Client: The target is a putative Se/S carrier protein-like domain-containing protein from Syntrophomonadaceae. Its site mixes greasy side chains with charged ones, so how does an 82-residue minibinder cover the first without stranding the second?

Target sequence: MDKSLFRTNDYCLFTFGSTSHALKAEAHLKRIGANFITIPTLREISASCGLSIKMYCDNREAYYCSIKENNILVDGVYHVTKRGNKLELQKIEGK

Starting binder: SKELKEAIKKVSEDIRAIRIYLDFLAPFIPEEEEEVEEGEVKYEGLVLTAEELAYYKRAKELYEETKEKLKEAIEEVERLLQ

Folding the sequences together gives this model.
């Protein structure tokens, strides 16, 4: 586990509509040597799968395109920032 | 049988999800007791930031829910093997 990525307060998330797609995304990203971690999906996020992919936002577009090219469905994409003692979530449309 | 293959796949996926939740939880379990620092709270013997606490609680919930799903998935495999 990348401890810097684990502790960062500014990151991007992929969410999934099913466990099957989340696990496929994890396997694919591992295969290409991506820098990511798999984390529980926050309660604030309306998603049917409890597995999410966390990454630095600089990698978001590349990882999204790679996943999509491999027929893995991403349900949502979010930018997460920490403000004080709470998280702020911004859903990213079309990516 | 296609039904049996799908039932086995569901068991496999629930096991992998449980492993991921447990792997996520493991770093929060200290080897020795830790002191509380600024911006941290104590919860169930762990010292956590607010963000860590939210993820820790969520991981535990999902682990418990997935355990129940796994029990049901195993029952379905057993039904189809009869």
């Amino acid at each position: 586990m990348d401890k810097s990525l684990f502790r960062t307060n500014d990151y991007c998330l992929f969410t999934f509509g099913s466990t099957s797609h989340a696990l496929k995304a994890e396997a694919h990203l591992k295969r290409i040597g991506a820098n990511f971690i798999t984390i529980p999906t926050l309660r604030e996020i309306s998603a049917s799968c409890g597995l999410s992919i966390k990454m630095y936002c600089d990698n978001r577009e590349a990882y999204y395109c790679s996943i999509k090219e491999n027929n893995i469905l991403v349900d949502g994409v979010y930018h997460v920032t920490k403000r004080g003692n709470k998280l702020e979530l911004q859903k990213i449309e079309g990516k | 049988s296609k039904e049996l293959k799908e039932a086995i796949k569901k068991v496999s996926e629930d096991i992998r999800a449980i492993r991921i939740y447990l792997d996520f939880l493991a770093p929060f379990i200290p080897e020795e007791e830790e002191e509380v620092e600024e911006g941290e709270v104590k919860y169930e013997g762990l010292v956590l930031t607010a963000e860590e606490l939210a993820y820790y609680k969520r991981a535990k919930e999902l682990y418990e829910e997935t355990k129940e799903k796994l029990k049901e998935a195993i029952e379905e495999v057993e039904r189809l093997l009869q």

Consultant: That is the problem to follow through its two contacting helices. Every structure and outcome here is a model's prediction, with no laboratory measurement behind it.

Client: Take Pro27Glu with Glu61Lys. In the binder, Pro27 grazes target Met1, and Glu61 forms a salt bridge with target Arg43.

Consultant: Predicted affinity falls. Glu27 gains a bridge to target Lys3, but Lys61 holds no steady contact, and binder Tyr55 leaves target Ile39 and Pro40. Reversing the charge beside Arg43 may cost more than the new bridge returns.

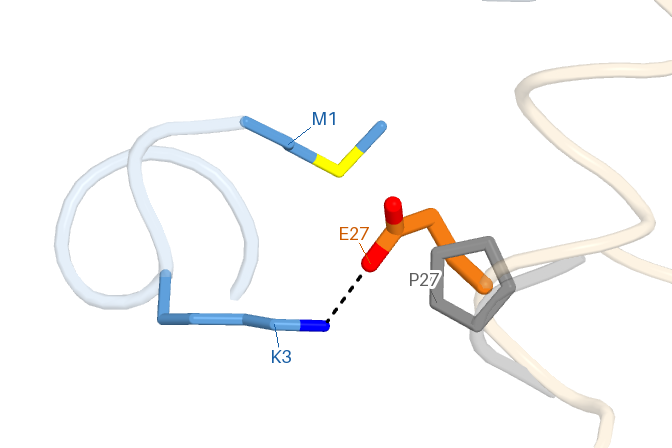
Pro27Glu near target Met1 and Lys3, with the old side chain gray, the new one orange and target residues blue. Throughout, dashed lines are the polar contacts of just the one model drawn; the text follows the consensus of the predictions, so the two can differ.

Client: What about Tyr21Phe with Glu52Leu? Tyr21 hydrogen-bonds to the target's Gly50 backbone and rests against Leu51, while Glu52 pairs with target Arg7.

Consultant: This mutant ranks far worse than the running best, still the starting design. It has no reliable pose. Both mutations remove a polar group, and I cannot divide the blame.

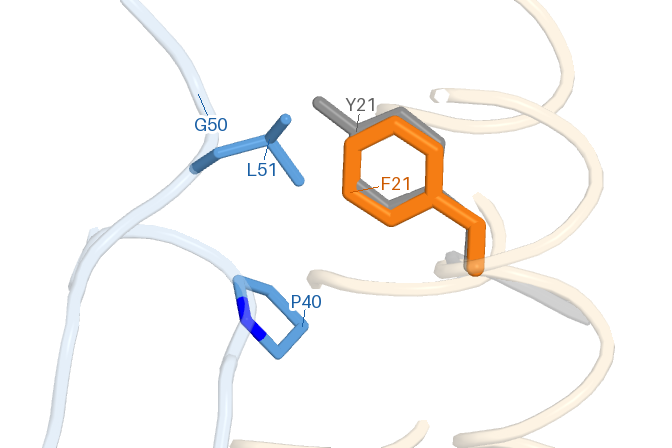
Tyr21Phe with target Pro40, Gly50 and Leu51.

Client: And Tyr55Phe alone? Tyr55 hydrogen-bonds to target Tyr11 and lies against Ile39, Pro40 and Leu42.

Consultant: It is predicted to diminish binding sharply. Phe55 keeps Ile39 and Leu42 and reaches target Phe6, but loses Tyr11 and Pro40. Only the hydroxyl is gone, so its hydrogen bond probably helps seat the ring.

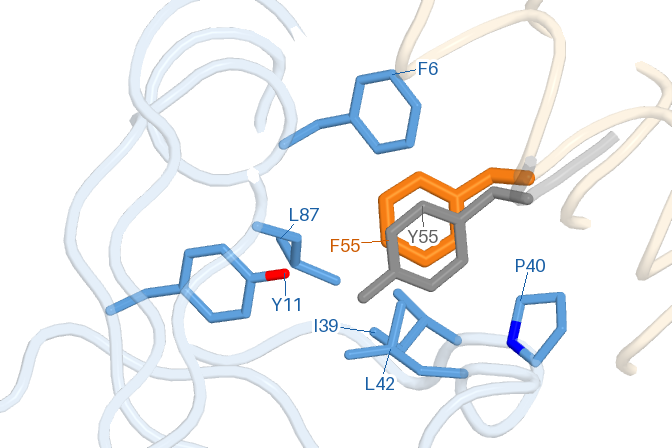
Tyr55Phe among target Phe6, Tyr11, Ile39, Pro40 and Leu42.

Client: Ala17His comes with Glu61Gln. Ala17 brushes target Thr19 and Leu51, and Glu61 has its Arg43 bridge.

Consultant: The pair is far inferior by the score, and its placement is uncertain. Histidine might crowd a tight spot, and neutral glutamine cannot form a salt bridge.

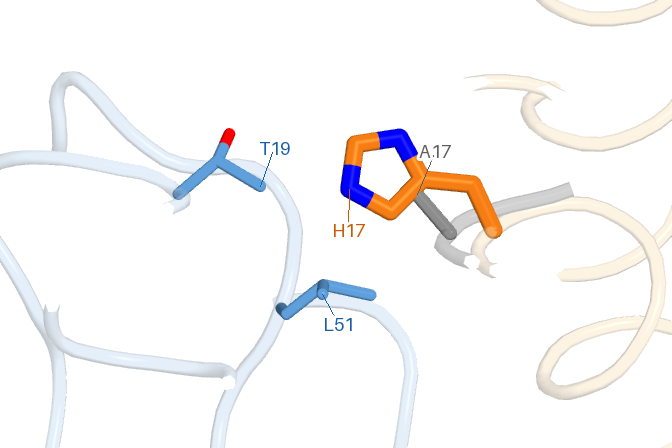
Ala17His beside target Thr19 and Leu51.

Client: How does Tyr21Phe do with Arg58Lys? Tyr21 contacts target Gly50 and Leu51. Arg58 hydrogen-bonds to the target's Thr41 backbone and lies along Pro40 and Arg43, despite the like charge.

Consultant: Predicted affinity falls steeply. Phe21 retains only Leu51, Lys58 only Pro40, and binder Glu61 loses its bridge. Two backbone hydrogen bonds vanish together, and either might matter.

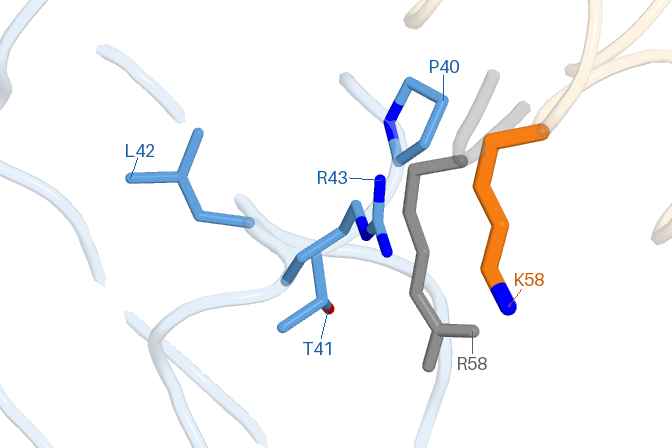
Arg58Lys with target Pro40, Thr41, Leu42 and Arg43.

Client: Consider Ala50Leu with Leu62Gln. Ala50 just reaches target Asn85, and Leu62 covers target Pro40 and Gly50.

Consultant: That ranks much worse. Leu50 adds no real contact, Gln62 slips off Pro40, and binder Glu13 loses its hydrogen bond to target Ser20. A polar amide is plausibly a poor cover for proline's hydrocarbon ring.

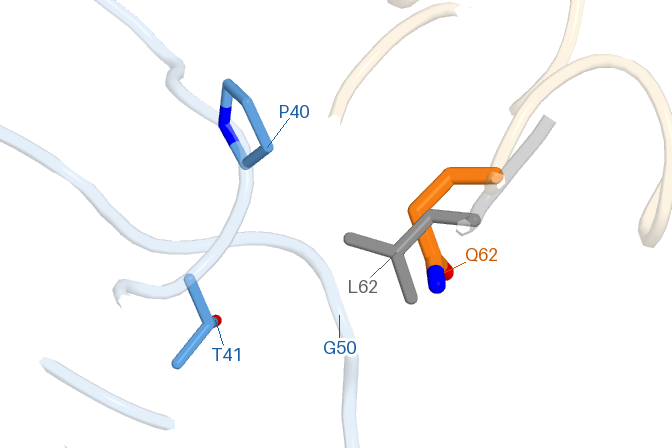
Leu62Gln near target Pro40, Thr41 and Gly50.

Client: What of Glu13Asp with Tyr21Trp? Glu13 bonds to target Ser20 and touches Leu23, and Tyr21 bonds to the target's Gly50 backbone.

Consultant: The ranking is about level, so the running best stays. Asp13 keeps only Leu23, but binder Lys9 takes over Ser20. Trp21 gives up Gly50 and spreads across target Ile39, Pro40 and Leu51. Gains may simply offset losses.

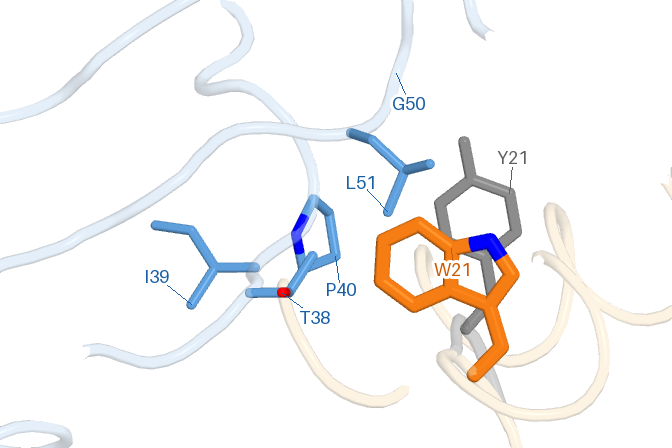
Tyr21Trp with target Ile39, Pro40, Gly50 and Leu51.

Client: Then Phe24Glu with Glu52Gln? Phe24 nestles among target Phe6, Ile39 and Pro40, and Glu52 bridges to target Arg7.

Consultant: Predicted affinity falls a long way, and no dependable pose emerges. Putting a charge into that greasy patch should be costly, though the neutralized Arg7 partner may contribute too.

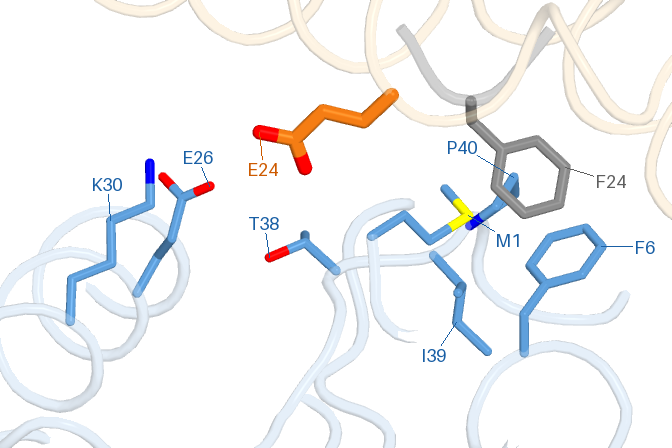
Phe24Glu, overlaid on the earlier design's pose, near target Phe6, Ile39 and Pro40.

Client: Suppose Glu13Asp joins Leu62Phe. Glu13 contacts target Ser20 and Leu23, and Leu62 sits on target Pro40 and Gly50.

Consultant: By the score, this is greatly inferior. Phe62 keeps both contacts, but binder Tyr55 loses target Tyr11, Pro40 and Leu42. Since Asp13 is tolerated alongside Trp21, I suspect the bulkier ring at 62 disturbs the fit.

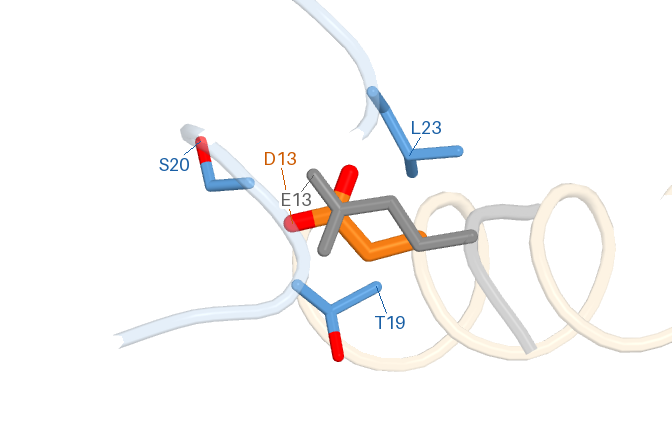
Glu13Asp beside target Thr19, Ser20 and Leu23.

Client: And Glu13Tyr with Tyr21Asn, replacing the residues that hydrogen-bond to target Ser20 and Gly50?

Consultant: They are predicted to diminish binding greatly, leaving no trustworthy pose. Asparagine offers little nonpolar surface to target Leu51, and tyrosine may be too large at 13.

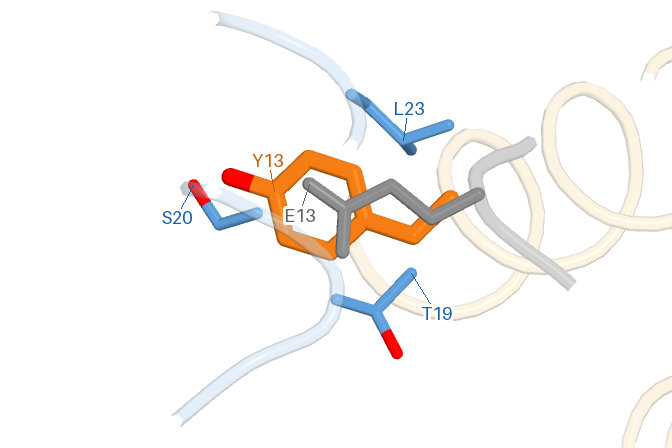
Glu13Tyr beside target Thr19, Ser20 and Leu23.

Client: How about Glu51Asp with Glu61Lys? Glu51 skims target Tyr11, Lys82 and Leu87, and Glu61 pairs with target Arg43.

Consultant: It ranks far worse, with the binder's position unresolved. Lysine again puts a positive charge where Arg43 had a partner, a plausible cause, but the effect of Asp51 is not separable.

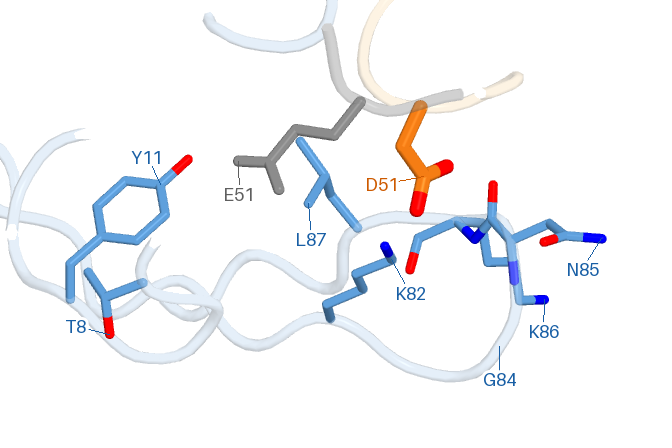
Glu51Asp, overlaid on the earlier design's pose, near target Tyr11, Lys82 and Leu87.

Client: What does Glu51Val do alone, given those faint contacts with target Tyr11, Lys82 and Leu87?

Consultant: Predicted affinity rises, and this becomes the running best. Val51 settles against Leu87, while binder Ala50 and Pro27 close on target Asn85 and Phe6, respectively. A compact hydrophobic group likely suits that leucine better than a loosely engaged carboxylate.

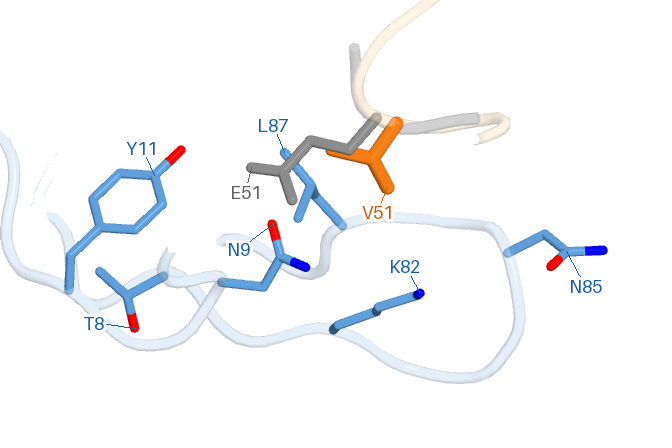
Glu51Val with target Tyr11, Lys82, Asn85 and Leu87.

Client: On that background, what about Arg58Lys by itself? Arg58 still contacts target Pro40, Thr41 and Arg43.

Consultant: It is far inferior by the score. Lys58 keeps just Pro40, and binder Tyr21 lets go of target Gly50. The charge is unchanged, so arginine's reach and flat, hydrogen-bonding guanidinium group probably matter.

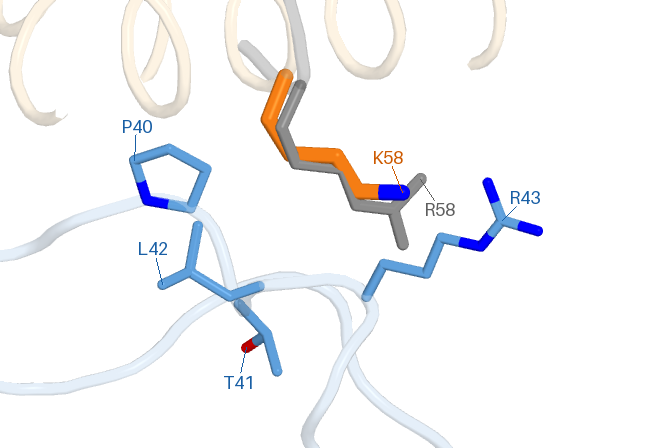
Arg58Lys against target Pro40, Thr41, Leu42 and Arg43.

Client: And Glu13Leu with Arg58Tyr, where the old residues bond to target Ser20 and the Thr41 backbone?

Consultant: Predicted affinity falls heavily, and the pose is unreliable. That fits a need for arginine at 58, although Leu13 also cannot hydrogen-bond through its side chain.

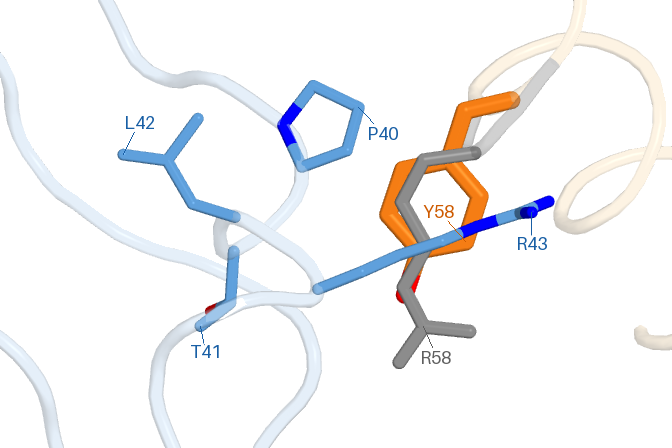
Arg58Tyr near target Pro40, Thr41, Leu42 and Arg43.

Client: Take Tyr21Phe with Ala59Gly. Tyr21 contacts target Gly50 and Leu51, and Ala59 rests on target Pro40.

Consultant: The mutant ranks better, and both mutations enter the running best. Phe21 now lies on Pro40 and Leu51, while Gly59 and binder Tyr55 draw back from Pro40. Removing the methyl may make room for the ring, though neither mutation is tested alone. The Gly50 hydrogen bond is dispensable here, so the earlier Phe21 losses may owe more to Glu52Leu and Arg58Lys.

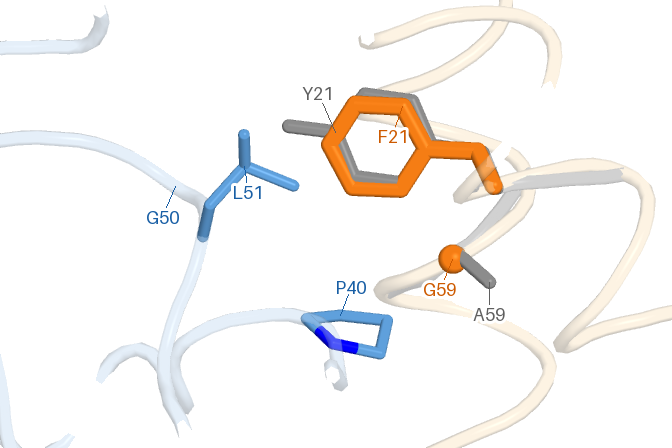
Tyr21Phe and Ala59Gly with target Pro40, Gly50 and Leu51.

Client: What about Asp23Asn? Asp23 only grazes target Met1.

Consultant: Predicted affinity is essentially unchanged, and the mutation is not kept. Asn23 grazes Met1 too, so charge seems to matter little at this edge.

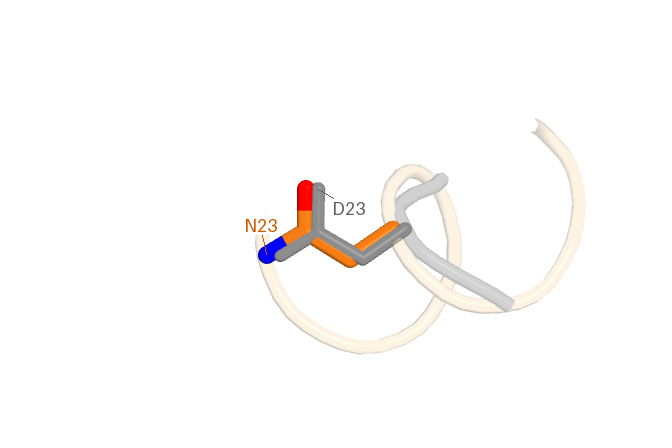
Asp23Asn, with no target residue near enough to draw.

Client: And Pro27Gly with Ala50Asp? Pro27 now leans on target Met1 and Phe6, and Ala50 on target Asn85.

Consultant: Together they are predicted to boost binding, and both are kept. Asp50 stays on Asn85 and forms a salt bridge with target Lys82, while Gly27 makes only slight contact. The bridge is a plausible reason, but relieving a proline in the helix could also help.

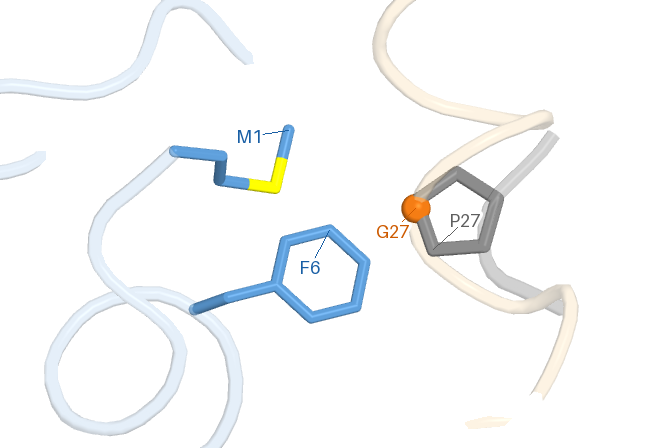
Pro27Gly near target Met1 and Phe6.

Client: Which design comes out best overall?

Consultant: That one, carrying Tyr21Phe, Pro27Gly, Ala50Asp, Glu51Val and Ala59Gly. It ranks far better than the start, with a confidently predicted interface.

Final binder: SKELKEAIKKVSEDIRAIRIFLDFLAGFIPEEEEEVEEGEVKYEGLVLTDVELAYYKRGKELYEETKEKLKEAIEEVERLLQ

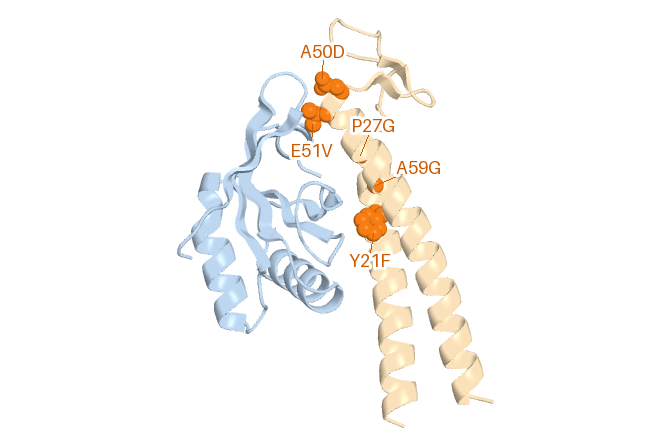
The whole final complex, with the target pale blue, the binder pale orange and side chains that differ from the start as orange spheres.

Client: So what does this target want from a binder?

Consultant: The predictions favor a nonpolar center over target Phe6, Ile39, Pro40 and Leu51, supplied by binder Ile20, Phe21, Phe24, Phe28 and Leu62. The clearest evidence, from single mutations, supports tyrosine at 55 for target Tyr11, arginine at 58 for the Thr41 backbone, and valine at 51 for Leu87.

Around that center, they favor binder acids at 50, 52 and 61, facing target Lys82, Arg7 and Arg43, and a hydrogen-bond partner for target Ser20. They disfavor charge at binder position 24, lysine at 61, glutamine or phenylalanine at 62, and asparagine at 21, though these lessons come from paired mutations and are less certain. Above all, they warn against dropping the hydroxyl at 55 or trading arginine for lysine at 58.